Scientist: The site on this CRM domain-containing protein, from Nitrosomonadales, is mostly helical and mixes greasy side chains with polar and charged ones. How does a nanobody cover the first kind without stranding the second? Here are the sequences, numbered straight along each chain rather than by an antibody scheme.

Target: MNSKAIAYLRSLAHTLNPVVRIGNKGLSASVITEIDLNLNAHELIKIKIQNNDRSVRESMLIEICGALQATAVHHIGLQIIVYRQASEPKIVIPK

Starting nanobody: QVQLQESGGGLVQPGGSLRLSCAASGTTLRNNVLGWYRQAPGKERELVASILRGGRPLYAESVEGRFTISRDNVKNTLYLQMNSLKPEDTAMYYCRDFEGDSWGQGTQVTVSS

Predicted complex (target, then binder):
Amino acid sequence: MNSKAIAYLRSLAHTLNPVVRIGNKGLSASVITEIDLNLNAHELIKIKIQNNDRSVRESMLIEICGALQATAVHHIGLQIIVYRQASEPKIVIPK
Amino acid sequence: QVQLQESGGGLVQPGGSLRLSCAASGTTLRNNVLGWYRQAPGKERELVASILRGGRPLYAESVEGRFTISRDNVKNTLYLQMNSLKPEDTAMYYCRDFEGDSWGQGTQVTVSS
């Protein structure tokens, strides 16, 4: 995905509220299943990671994207933004 | 009307195996996010295994390597193969269709010497 598409997705994500929160237990099967459900429903989602270590949050972002075949869009503060096109696409990314 | 019906539970010795089935009607399980939960007496219901929309299985740490979740789209049935069973696996097991937000009635698994 090119940088223009990422910038567009970041602009759309600005107003989103987190749909998943990841706490002390980290990435469990239950959490990953919940993220998959939200990607299916919304394609572009915001996740709040309640861990103050940026390197831990970045590792979680990489793991989520690898496990779910999703694209990392942004990592800002305690939030990460991920995108995955649904089988019936809802978001149209400009050329 | 969506109905999920579990079967295949029973009494088994430690180290034994069981295969649970969850037959669906009124919906198709194809491409749905699906799961097996269990609940032991006095404990909260917990996710044991799930199949993600793309077909990828996930497992709770306590069952990884011992349990296998699968789906037969022709029979519209979700399975849980349970090997190397331990007394700690004793619980009522429920299947769930996350897409339809539906639960089965449960099937009892008892692992006892």
């Amino acid at each position: 995905m090119n940088s223009k598409a990422i910038a567009y997705l970041r602009s759309l994500a600005h107003t989103l509220n987190p749909v998943v929160r990841i706490g002390n237990k980290g990435l469990s099967a239950s959490v990953i299943t919940e993220i998959d459900l939200n990607l299916n429903a919304h394609e572009l989602i915001k996740i709040k990671i309640q861990n103050n270590d940026r390197s831990v949050r970045e590792s979680m972002l990489i793991e989520i994207c690898g496990a779910l075949q999703a694209t990392a869009v942004h990592h800002i503060g305690l939030q990460i933004i991920v995108y995955r096109q649904a089988s019936e696409p809802k978001i149209v990314i400009p050329k | 009307q969506v109905q999920l019906q579990e079967s295949g539970g029973g009494l088994v010795q430690p180290g034994g195996s069981l295969r649970l089935s969850c037959a669906a009607s009124g919906t198709t399980l194809r491409n749905n996010v699906l799961g097996w939960y269990r609940q032991a007496p006095g404990k909260e219901r917990e996710l044991v295994a799930s199949i993600l929309r793309g077909g990828r299985p996930l497992y709770a740490e306590s069952v990884e390597g011992r349990f296998t979740i699968s789906r037969d789209n022709v029979k519209n049935t979700l399975y849980l193969q349970m090997n190397s069973l331990k007394p700690e696996d004793t619980a009522m097991y429920y299947c769930r269709d996350f897409e339809g937000d539906s639960w089965g009635q449960g099937t009892q698994v008892t692992v006892s010497s």

Colleague: Every structure and effect here comes from comparing computed models of the interface, so none is a measurement. Each variant is judged against the parent, meaning the best design so far.

Scientist: Take L52→R with R53→S, in the nanobody's CDR2. L52 rests against target T33 and D36, while R53 hydrogen-bonds to D36 through its backbone and leans on N40.

Colleague: The calculation strongly disfavors the pair and yields no reliable pose. A long, charged arginine may fit poorly where leucine sits, but the two swaps can't be separated here.

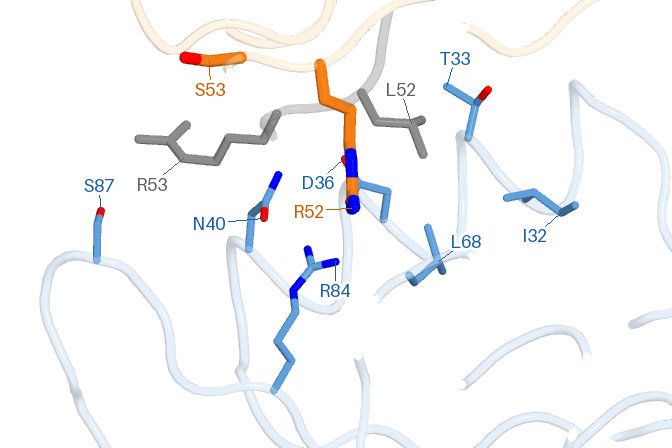
L52→R and R53→S laid onto the parent's pose near target T33, D36 and N40, with old side chains gray, new ones orange and target residues blue. Here and below, any dashes link polar atoms that lie close in one sampled model; the text counts only contacts that most of the models share.

Scientist: What about L52→H with R53→L, replacing those same contacts with T33, D36 and N40?

Colleague: That is predicted to destabilize the complex severely, again without a trustworthy pose. Histidine's flat, polar ring may be a poor substitute for leucine, though the change at 53 could also contribute.

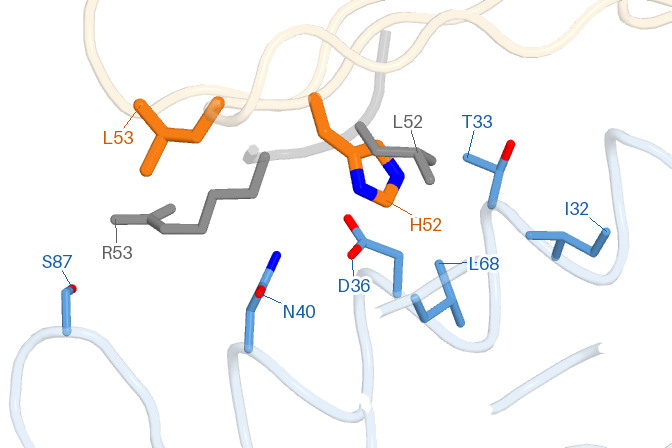
L52→H and R53→L laid onto the parent's pose near target T33, D36 and N40.

Scientist: And G54→N? That CDR2 glycine has no consistent contact with the target.

Colleague: The calculation is essentially indifferent, so the parent stays. The asparagine only grazes target Q69, apparently too lightly to matter.

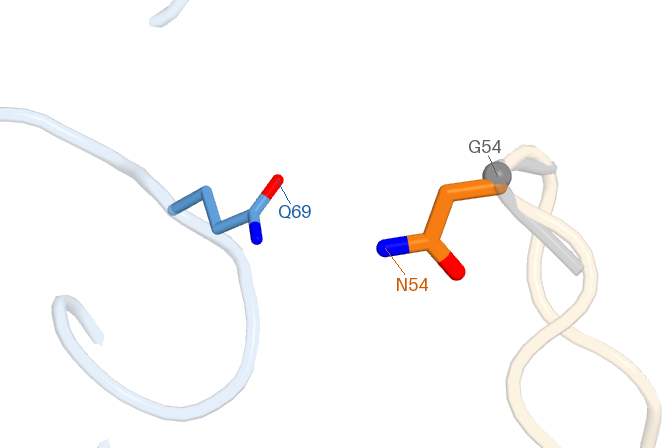
G54→N beside target Q69.

Scientist: Suppose R53→S comes alone, replacing the arginine that lies against target N40 and bonds to D36 by its backbone.

Colleague: This swap is favored and becomes the new parent. Serine keeps the backbone bond and adds hydrogen bonds to target D36 and R84. A short hydroxyl probably suits that charged pair better than another positive charge near R84. It also points to L52→R as the likely trouble in the first variant.

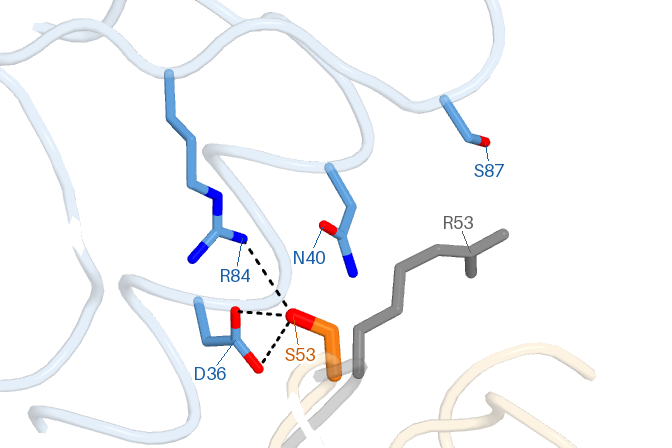
R53→S with target D36, N40 and R84.

Scientist: In CDR1, V33 touches target L37. What does V33→I do?

Colleague: It is predicted to stabilize the complex, and it is carried forward. Isoleucine reaches both L37 and D36, and the binder's L52 now meets target I32. The extra carbon seems to fill spare room against the helix.

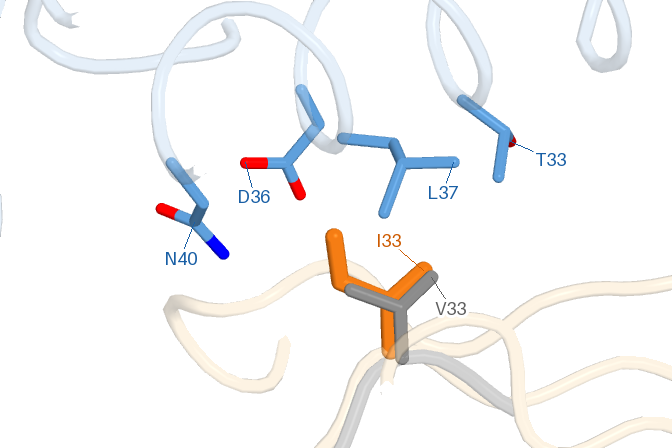
V33→I with target T33, D36, L37 and N40.

Scientist: S53 now hydrogen-bonds to target D36 and R84. How does S53→N compare?

Colleague: The calculation disfavors it, so serine stays. Asparagine retains the backbone bond to D36 but loses the other two, merely resting against R84, and L52 loses touch with I32. Polarity alone seems insufficient, since the larger amide apparently can't adopt the hydroxyl's geometry.

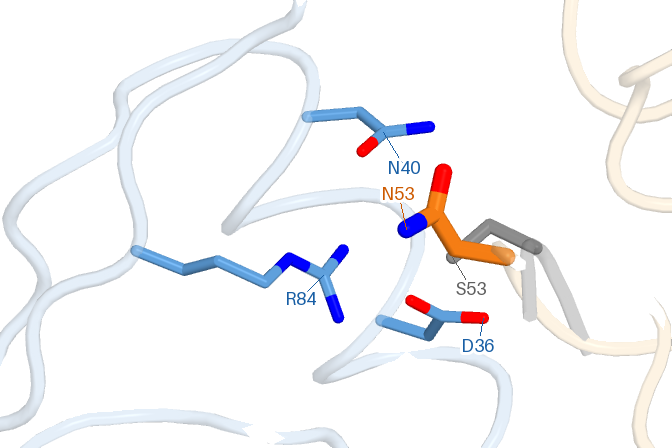
S53→N with target D36, N40 and R84.

Scientist: Consider S53→R with L58→G. The serine has those bonds to D36 and R84, and L58, also in CDR2, covers target A29 and I32.

Colleague: Together they are heavily disfavored, and the nanobody adopts a different pose. R53 only brushes target T33, while G58 skims G66, A67 and Q69. Giving up both the serine's bonds and a hydrophobic side chain plausibly unseats the loop, though each swap's share is unknown.

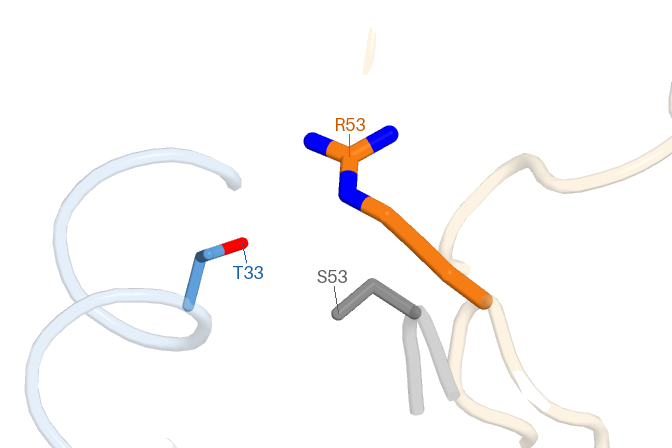
S53→R near target T33, with the parent binder laid onto the variant's pose.

Scientist: In this parent, L52 nestles among target I32, T33, D36 and L68. What happens with L52→Y?

Colleague: A large destabilization is predicted, and no dependable pose emerges. This time the swap stands alone, so position 52 is responsible. Tyrosine's rigid ring is probably too bulky for a hollow that accommodates leucine.

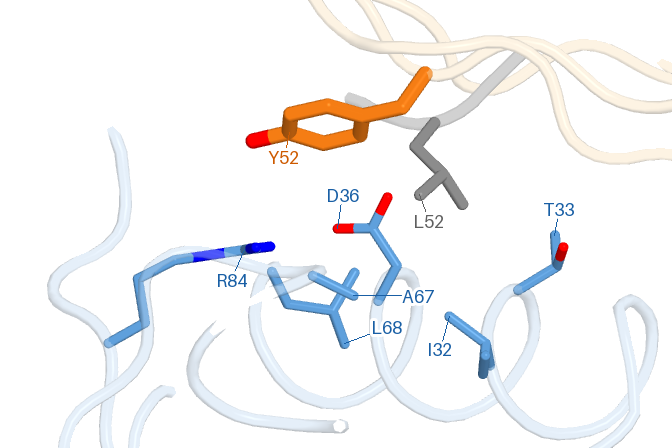
L52→Y laid onto the parent's pose among target I32, T33, D36 and L68.

Scientist: How about N32→K in CDR1 together with G54→N? Neither old residue makes a lasting contact with the target.

Colleague: The pair is favored by the calculation, and both swaps join the parent. N54 hydrogen-bonds to the backbone of target A67, and the binder's E99 gains a contact with L37. K32 has no stable contact itself. The new bond is a plausible contributor, but G54→N alone was neutral in an earlier parent, so the gain can't be assigned to either swap.

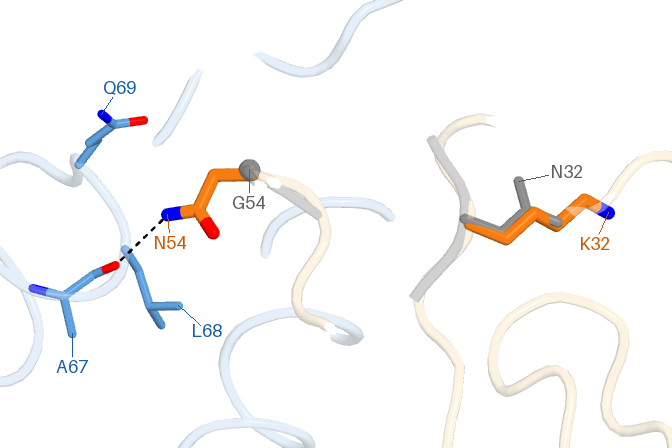
G54→N, from the variant also carrying N32→K, near target A67, L68 and Q69.

Scientist: Over in CDR3, F98 lies across target T33 and L37. What about F98→Y?

Colleague: Predicted stability hardly moves, and phenylalanine is kept. Tyrosine covers the same two residues, so its hydroxyl seems to be tolerated without adding anything.

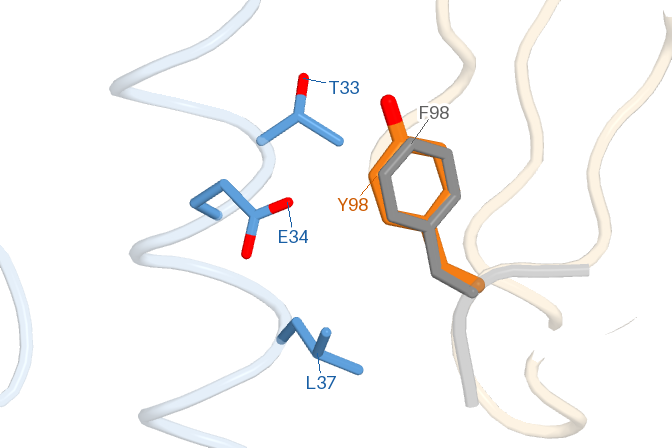
F98→Y with target T33, E34 and L37.

Scientist: And F98→L, replacing the ring on T33 and L37 with a branched chain?

Colleague: That is neither favored nor disfavored, so the parent is unchanged. Leucine gives up T33 but still meets L37. Hydrophobic cover for L37 may be all this position needs to supply.

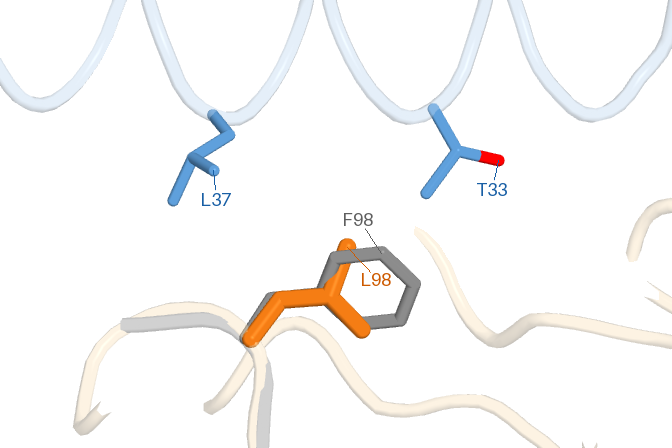
F98→L with target T33 and L37.

Scientist: What if the leucine against target A29 and I32 becomes aromatic, with L58→Y?

Colleague: The calculation disfavors that by a wide margin. Tyrosine still touches A29 and I32, so the contacts don't explain the loss. A poorer fit for the ring is only a guess.

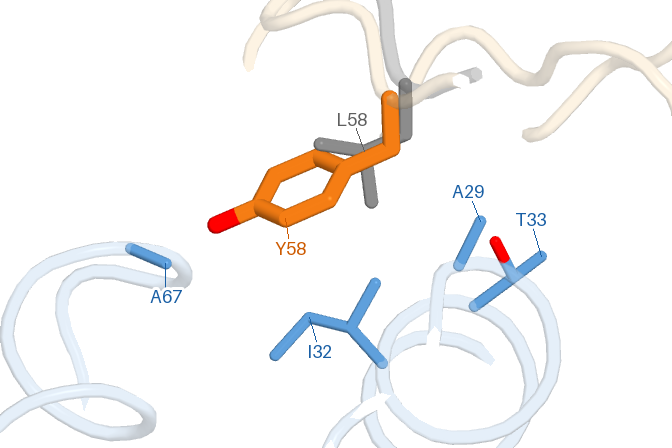
L58→Y with target A29, I32, T33 and A67.

Scientist: Take L52→M with R56→I. L52 contacts target I32, T33, D36 and L68, while R56, in CDR2, by now only grazes A67.

Colleague: This variant is predicted to destabilize the complex greatly. Methionine keeps only L68, and I56 has no regular partner, although N54 picks up a hydrogen bond to Q69. The lost packing at 52 looks the likelier cause, but R56→I isn't ruled out.

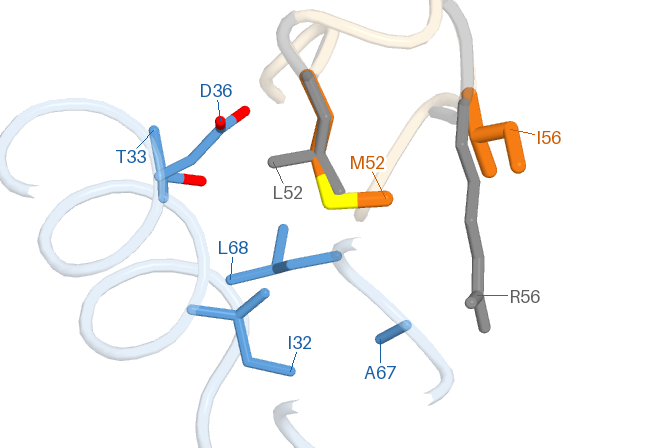
L52→M and R56→I near target I32, T33, D36, A67 and L68.

Scientist: The binder's I33 sits against target D36 and L37. What does going back with I33→V do in this parent?

Colleague: The reversal is strongly disfavored. Valine reaches only L37, and the binder's S50 loses its packing against target T33. Together with the earlier gain, this suggests that one extra carbon helps seat the neighboring residues too.

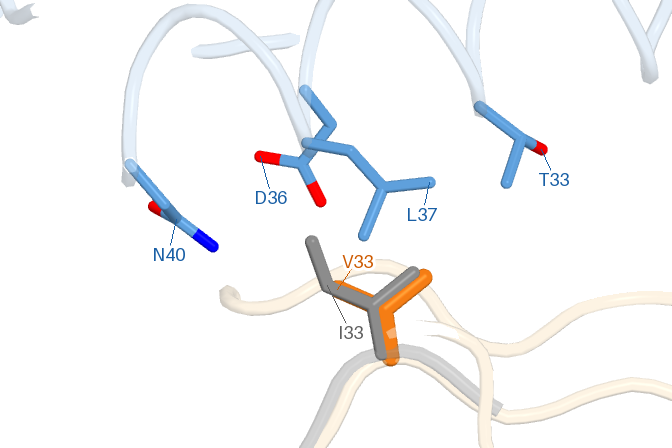
I33→V with target T33, D36, L37 and N40.

Scientist: Does L52→Y behave differently now that K32 and N54 are present? The leucine still touches target I32, T33, D36 and L68.

Colleague: No, the predicted destabilization is again large, with no credible pose. The same result in two parents supports the idea that the space is too tight for this ring.

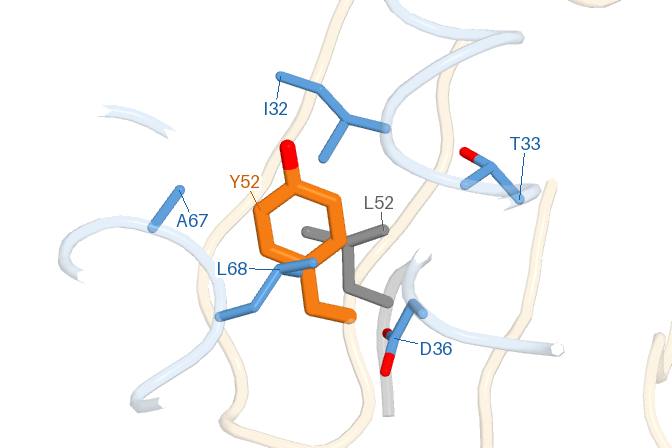
L52→Y with target I32, T33, D36, A67 and L68.

Scientist: Then L52→M with E99→Y? L52 has those same partners, and E99, in CDR3, rests on target L37 and hydrogen-bonds to N40.

Colleague: The calculation comes down hard against this pair and can't place the nanobody reliably. Both variants containing M52 fare badly, which casts suspicion on the flexible, unbranched methionine. It never appears alone, however, and replacing the glutamate that bonds to N40 could also be costly.

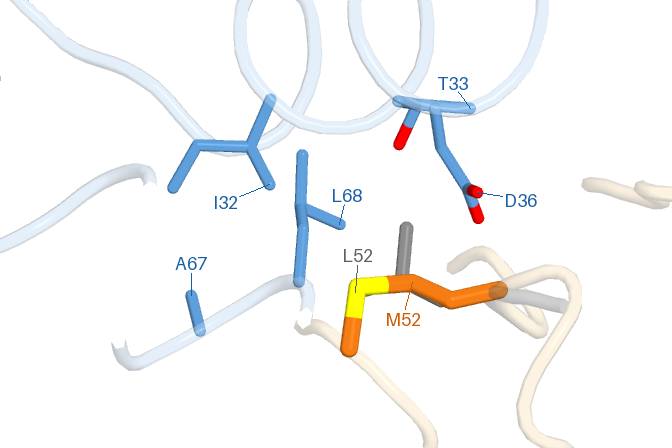
L52→M with target I32, T33, D36, A67 and L68.

Scientist: And I33→N with R56→I? The isoleucine meets target D36 and L37, and the arginine just brushes A67.

Colleague: These are predicted to destabilize the complex sharply, leaving no convincing pose. A polar amide probably makes a poor neighbor for L37, and it lacks isoleucine's reach. R56→I is again not isolated, so its part remains uncertain.

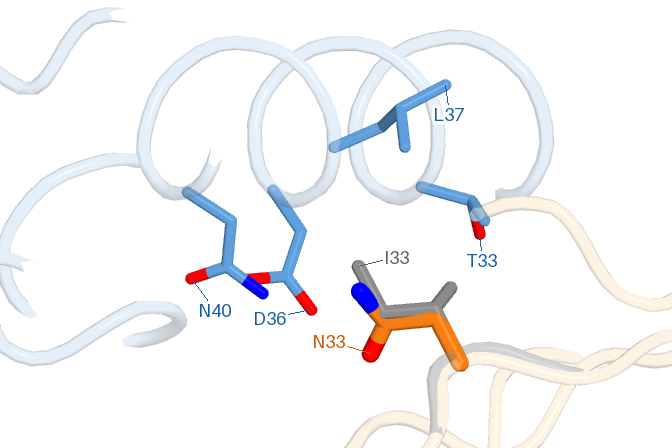
I33→N laid onto the parent's pose near target T33, D36, L37 and N40.

Scientist: Which design comes out best overall?

Colleague: The one carrying N32→K, V33→I, R53→S and G54→N. The calculation favors it strongly over the start and models its interface with confidence.

Final nanobody: QVQLQESGGGLVQPGGSLRLSCAASGTTLRNKILGWYRQAPGKERELVASILSNGRPLYAESVEGRFTISRDNVKNTLYLQMNSLKPEDTAMYYCRDFEGDSWGQGTQVTVSS

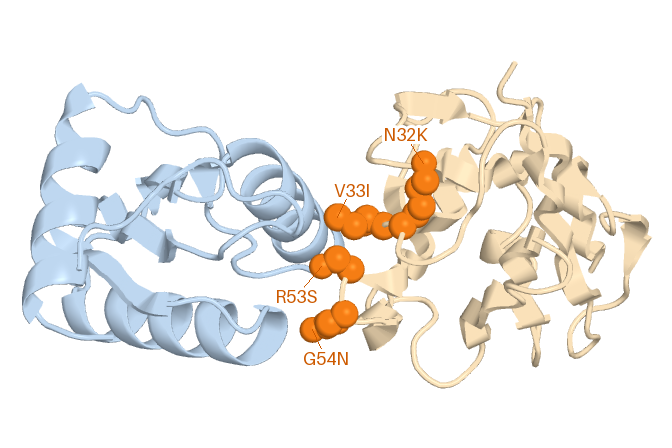
The whole final complex, with the target pale blue, the binder pale orange and the side chains that differ from the start as orange spheres.

Scientist: So what does this target want from a binder?

Colleague: The predictions favor closely fitted, branched hydrophobic side chains along its helical face. That means leucine at binder position 52 among target I32, T33, D36 and L68, isoleucine at 33 against D36 and L37, and leucine at 58 over A29 and I32. Position 98 is more forgiving, with phenylalanine, tyrosine or leucine covering L37. Framework L47 on A29 and S30, and S50 bonding to T33, also contribute contacts but are untested.

For the polar groups, the predictions favor a small serine at 53 bonding to target D36, while its bond to R84 doesn't persist in the final model. N54 reaches the backbone of A67 and E99 bonds to N40, though neither is shown to help on its own. The calculations argue against tyrosine at 52 or 58, valine at 33, and arginine or asparagine at 53. Every other replacement tried for L52 is also disfavored, as are glycine at 58 and asparagine at 33, although that evidence comes only from paired swaps.